Mutating a minibinder against a Galdieria ubiquitin-like domain-containing protein

Target, the Galdieria protein (possibly a single domain of it): MEGLKTEPSTAMSSSLEPNEESKLQITVRDGEGGQMTFRVKKSTKMRKLMSNYCEKQGVAYGTYRFTLDGKRINENDTAETLQMEDGDCIDAFLYQQGGGSRAFGYKSE

Starting minibinder, 75 residues: DFIYAAYKPNPEKYSPRQIYMLIDSYYDIRRLIEAYERKAARGEMTEEDREDYEELLEALEEAERLLREVRRRLQ

Here is the predicted structure of the unmutated complex.
């Protein structure tokens, strides 16, 4: 398995301290009223959430644009830098600038 | 490590895509649960692992409930 397991924290697996990061749930709303809820640490890069969402939708990373209260989320943002709280919702929109280049990663995945 | 994703379809409209998303989420949750159970069998579970495992069990129950609801409404 490719296992994108190249974790940045490989050296830190057991060095937790009293101020360890809490986890929170972030909900991504789709255009059909469905919701995908992610549980992440506040330090997790939003790229991980966004790429996982695209993978589950069967499309290439970059196919969706994500917003929090109308403000675009970038891949290096984290729940901490965005000041998100447990249960916050993100909206996912199709990024349509790639029109002819297959915005969907449908059956080729 | 990155945790899990759980899907909740729109209860007013169960499109084929939403059903696929729910099924995919269900199997992802099961896969994670199985990984934790293997870790437990090796005696390697931490307290954080147990908390995560218990949350996954709850997520699995919810996913199973949603799958039953979808099946019932598509008949």
């Amino acid at each position: 398995m490719e296992g994108l397991k190249t974790e940045p924290s490989t050296a830190m697996s057991s060095s937790l301290e009293p101020n360890e990061e809490s986890k929170l749930q972030i909900t991504v709303r789709d255009g059909e009223g469905g919701q995908m809820t992610f549980r992440v640490k506040k330090s997790t890069k939003m790229r991980k959430l966004m790429s996982n969402y695209c993978e589950k939708q069967g499309v290439a990373y970059g196919t969706y644009r994500f917003t929090l209260d109308g403000k675009r989320i970038n891949e290096n943002d984290t729940a901490e830098t965005l000041q998100m709280e447990d249960g916050d919702c993100i909206d996912a929109f199709l990024y349509q600038q790639g029109g002819g280049s297959r915005a969907f990663g449908y059956k080729s995945e | 490590d990155f945790i899990y994703a759980a899907y909740k379809p729109n209860p007013e409209k169960y499109s084929p895509r939403q059903i696929y998303m729910l099924i995919d989420s269900y199997y992802d949750i099961r896969r994670l649960i199985e990984a934790y159970e293997r870790k437990a069998a090796r005696g390697e579970m931490t307290e954080e692992d147990r908390e995560d495992y218990e949350e996954l069990l709850e997520a699995l129950e919810e996913a199973e409930r949603l799958l039953r609801e979808v099946r019932r409404r598509l008949q």

The site centered on a target strand, Q35 to K41, which paired with binder residues 4 to 8 through backbone hydrogen bonds. The target's M36, F38 and V40 offered a hydrophobic surface. The binder's first helix faced target K56 and Q57, and its second faced the basic K23 and R39.

All structures and binding effects here were predicted computationally, not measured in a lab. Each step mutated the running best binder, and only improvements were carried forward.

Step 1 was R17N, predicted to leave binding about unchanged. The arginine had hydrogen-bonded to target Q57, which the shorter asparagine hardly reached, so that bond seemed dispensable.

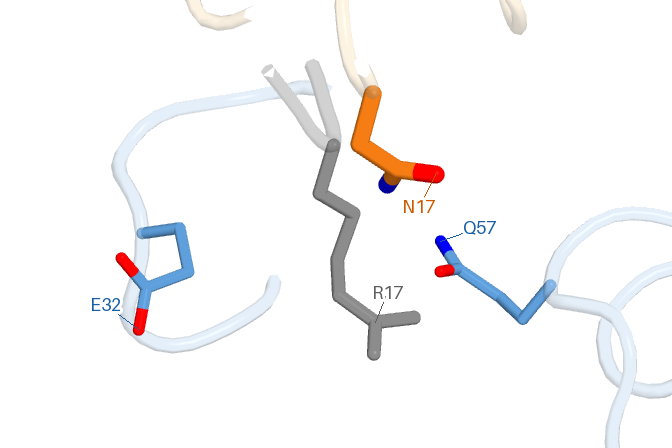
R17N near target E32 and Q57, with the old side chain gray, the new one orange and target residues blue. Here and below, any dashes link polar atoms that lie close in one sampled model; the text goes by what most predictions agree on, which may be fewer bonds.

Step 2, A5S, had no appreciable predicted effect. Serine kept alanine's packing on target M36 and F38 but not K56, and binder S15 and Q18 lost hydrogen bonds to target E32. Another small side chain apparently fitted here.

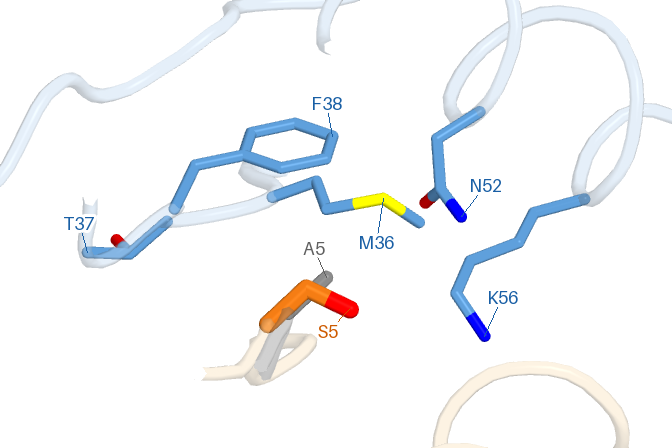
A5S beside target M36, F38 and K56.

Step 3 tried E55S, and the computed verdict was beneficial. Serine still lay against target R39 but gave up glutamate's salt bridge, while binder Y7, S15 and Q18 lost hydrogen bonds. Those losses did not explain the gain. The E55S design became the running best.

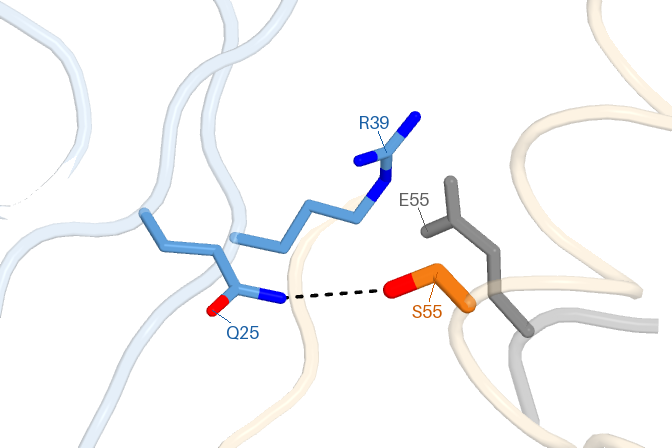
E55S beside target Q25 and R39.

In step 4, I3M gave a predicted interface about equal to that of the running best. The flexible methionine kept isoleucine's contacts with target F38, V40 and K48 and also reached L49 and N52, while binder Q18 regained its bond to target E32. Broader contact was evidently not enough, and I3 stayed.

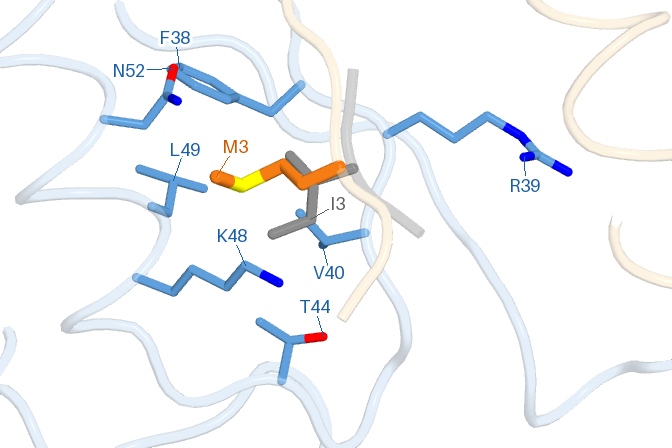
I3M among target F38, V40, K48, L49 and N52.

Modelling K8N + D28E in step 5 suggested far poorer binding. Position 8 kept its backbone bond to target Q35, but the binder shifted, and both its residues 24 and 28 lost their salt bridges to target K56. The longer acid may have upset that arrangement, though K8N could also have contributed.

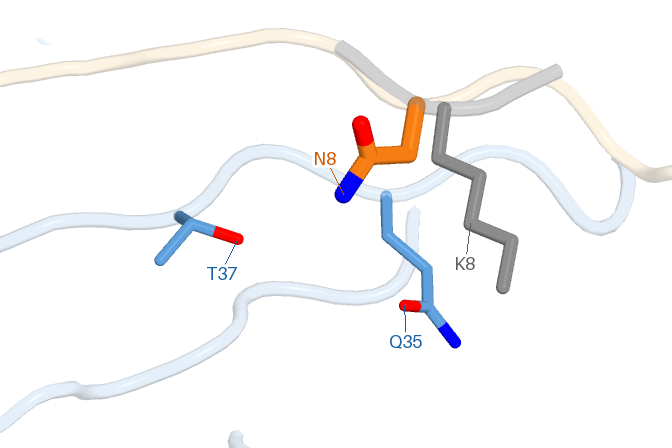
K8N near target Q35 and T37, with the old binder overlaid on the new pose.

Step 6, F2W + N10K, was predicted to be strongly unfavorable. Phenylalanine had rested on target K23 and R39, whereas the bulkier tryptophan only grazed that area. Lysine kept contact with target G33 but lost asparagine's hydrogen bond to the E32 backbone. Either loss could have mattered.

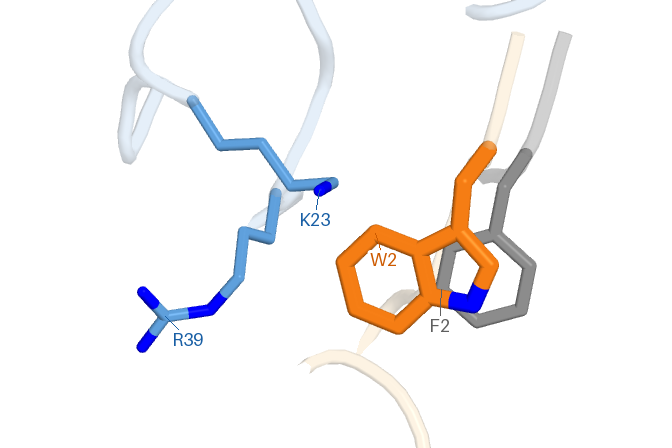
F2W near target K23 and R39, with the old binder overlaid on the new pose.

Step 7 tested D24Y, and the modelled verdict was detrimental. Tyrosine packed against target K56 in place of aspartate's salt bridge, and binder A5 gained contact with the same lysine. Packing seemed a poor substitute for a complementary charge.

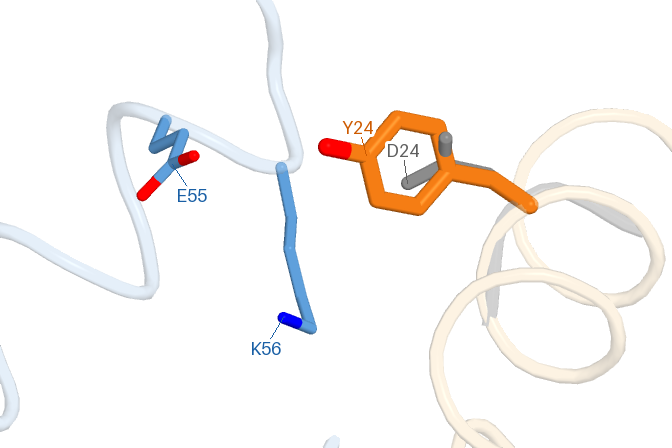
D24Y near target E55 and K56, with the old binder overlaid on the new pose.

In step 8, F2M + A5S gave a predicted interface worse than that of the running best. Methionine occupied the target patch around F38, V40 and K48, while binder I3 lost the last two. Serine bonded to the backbone of target T37, and the backbone bond to target R39 passed from binder Y4 to I3. This suggested a slipped strand pairing that the new contacts did not repay.

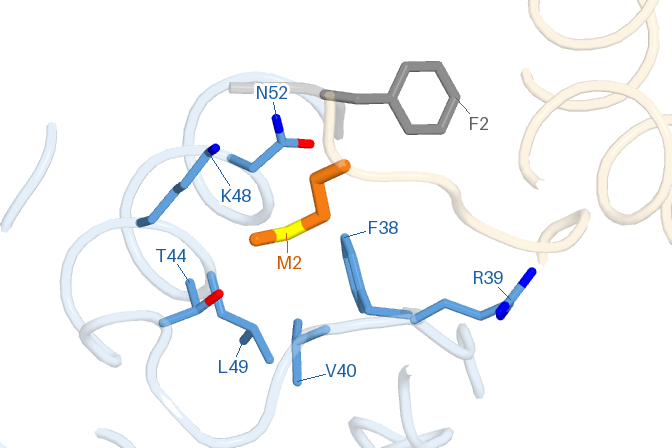
F2M among target F38, V40, K48 and L49, with the old binder overlaid on the new pose.

Modelling Y7H + D24L in step 9 pointed to much weaker binding. The tyrosine had covered target G34, Q35 and M36, and the aspartate had paired with K56. The variant could not be placed reliably, so the smaller ring and missing charge were only plausible causes.

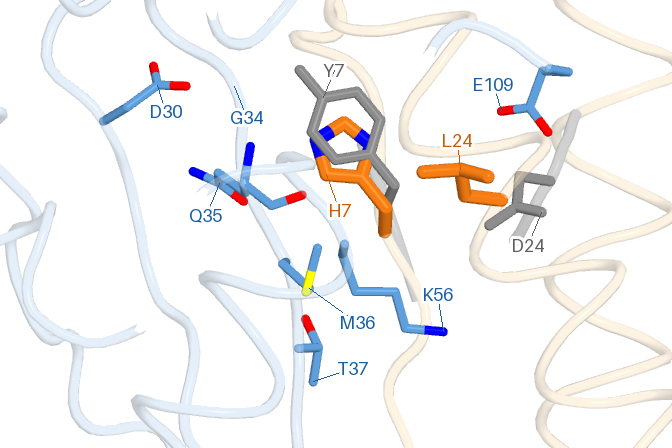
Y7H + D24L with target D30, G34, Q35, M36 and K56.

Step 10, E48Q, came out unfavorable in the prediction. Glutamate had bridged target K23 and K41, while glutamine merely brushed E21 and K23. Since the two side chains are nearly the same size, the lost charge was the likely reason.

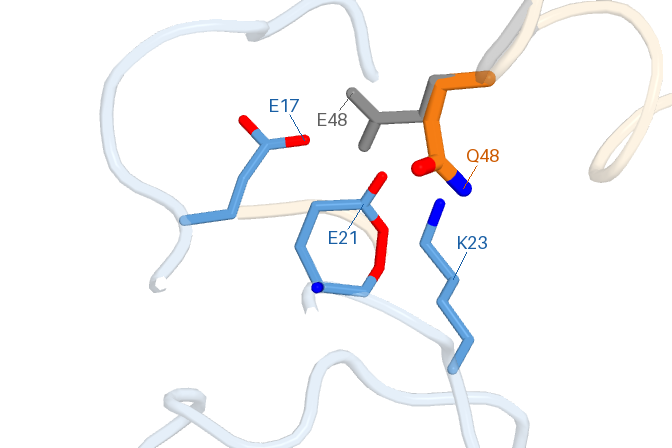
E48Q near target E21 and K23, with the old binder overlaid on the new pose.

Step 11 tried D1G + Y7L, with a severely detrimental computed verdict. The mutations removed an aspartate that had hydrogen-bonded to target T44 and the ring lying across G34 to M36. No dependable binding geometry emerged. As in step 9, suspicion fell on Y7, though it was not changed alone.

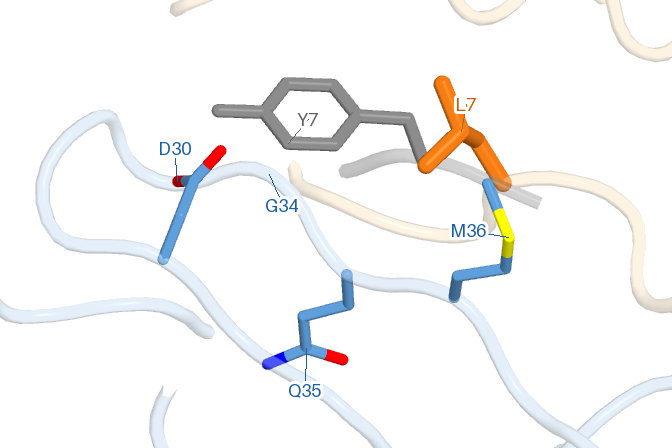
Y7L with target D30, G34, Q35 and M36.

In step 12, A6D + E48D gave a predicted interface far worse than that of the running best. Position 6 kept its backbone bond to target T37, but the shorter acid at 48 lost the bridges to target K23 and K41. Reach probably mattered as well as charge, although the new acid on the strand may also have hurt.

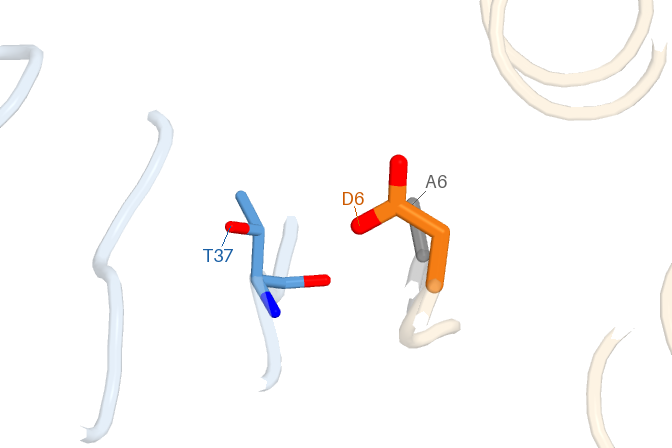
A6D beside target T37.

Modelling Y4F + R17K in step 13 suggested essentially unchanged binding. Phenylalanine preserved the backbone bond and packing with target R39, so the hydroxyl seemed unnecessary. Lysine kept arginine's bond to the backbone of target Q57 and added one to its side chain.

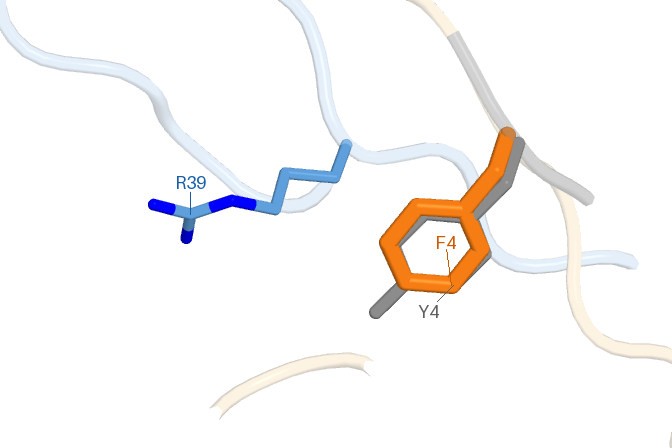
Y4F beside target R39, with the old binder overlaid on the new pose.

Step 14, A5Q + D52Y, was computed to be highly unfavorable. Glutamine contacted target T37 instead of M36 and F38, perhaps being too large for alanine's niche. Tyrosine found no stable partner where aspartate had bridged target K23 and R39. The two effects could not be separated.

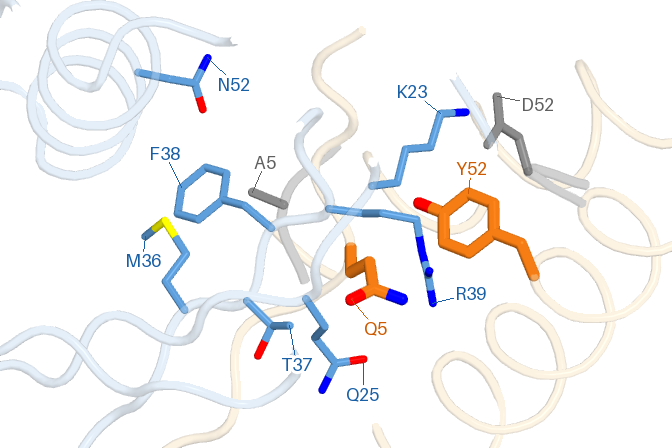
A5Q + D52Y with target K23, M36, T37, F38 and R39.

Step 15 tested N10R + S55E, and the predicted verdict was sharply detrimental. Like lysine earlier, arginine touched target G33 without asparagine's bond to the E32 backbone. Restoring glutamate at 55 undid step 3 and traded packing on target R39 for a glancing contact. Both mutations may have contributed.

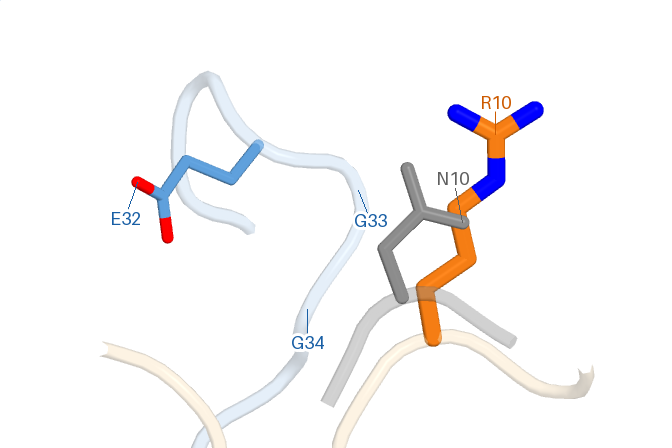
N10R beside target E32, G33 and G34.

In step 16, R17Y + D52E gave a modelled interface far poorer than that of the running best. Tyrosine still bonded to target Q57 and also packed on E32, while the longer acid at 52 kept its bridge to target K23 but lost R39. Because position 17 had tolerated other residues, D52E was the likelier cause, though unproven.

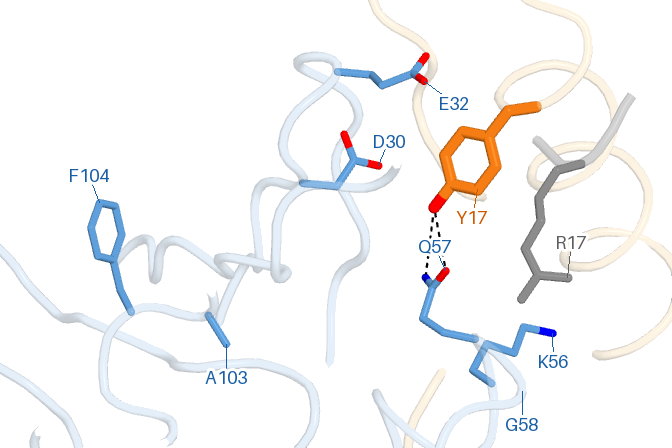
R17Y near target E32, K56 and Q57.

Modelling A6K in step 17 suggested little change in binding. Lysine retained the backbone bond to target T37 and added packing on it. The position apparently had room for a long side chain without profiting from one.

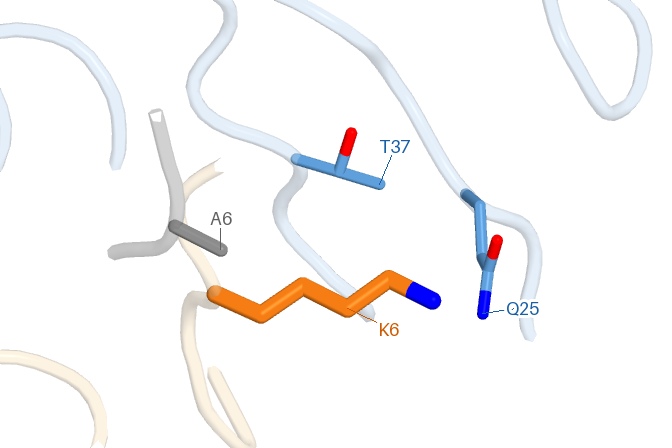
A6K beside target Q25 and T37.

Step 18, I3M + M21L, was favorable in the prediction, and both mutations were kept. M3 again extended the contacts to target L49 and N52. Leucine only skimmed target K56 and Q57, where methionine had packed on Q57, and binder Y7 regained its hydrogen bond to target D30. I3M alone had been neutral, implicating M21L or the combination, but the contacts gave no clear mechanism.

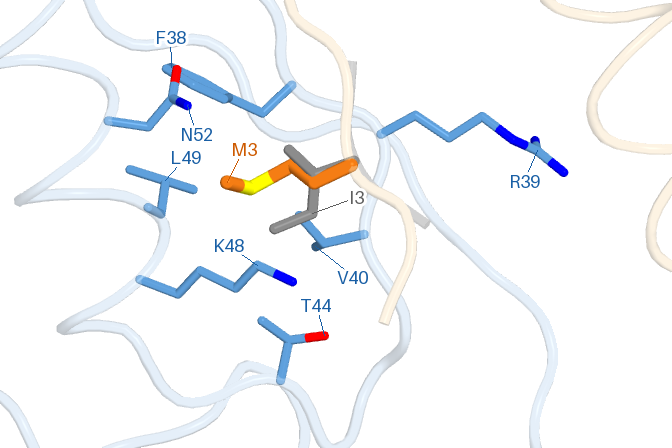
I3M among target F38, V40, K48, L49 and N52.

The overall best, I3M + M21L + E55S, had a confidently modelled interface and was predicted to bind far better than the start: DFMYAAYKPNPEKYSPRQIYLLIDSYYDIRRLIEAYERKAARGEMTEEDREDYESLLEALEEAERLLREVRRRLQ

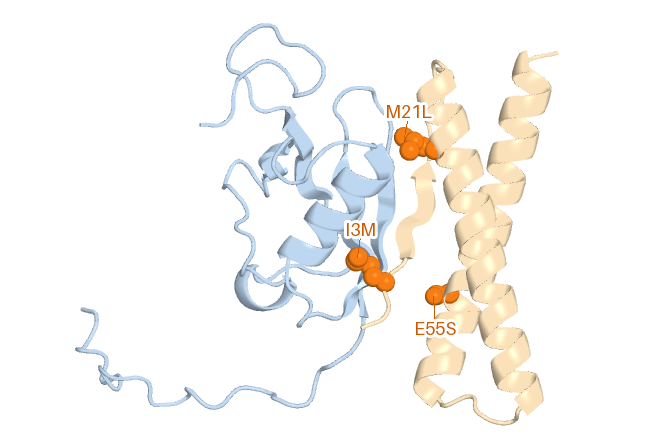
The final complex, with the target pale blue, the binder pale orange and side chains that differ from the start as orange spheres.

Overall, the predictions favored a binder strand whose positions 4, 6 and 8 paired with target R39, T37 and Q35. Around it, they favored a hydrophobic residue at 3 against target F38 and V40, an aromatic at 4, a small residue at 5, tyrosine at 7 over target G34 to M36, and asparagine at 10 for the target's E32 backbone. They also favored acids facing the target's basic residues: D24 and D28 near K56 (only D28 bridged it in the final model), E48 for K23 and K41, and D52 for K23 and R39. Serine was preferred to glutamate at 55, and leucine at 21 did well alongside M3.

The clearest things to avoid were the losses of charge at binder positions 24 and 48. With less certainty, since these mutations came in pairs, the predictions also disfavored changing the length of the acids at 28, 48 and 52, replacing F2 or Y7, putting glutamine at 5 or aspartate at 6, and placing a long basic side chain at 10.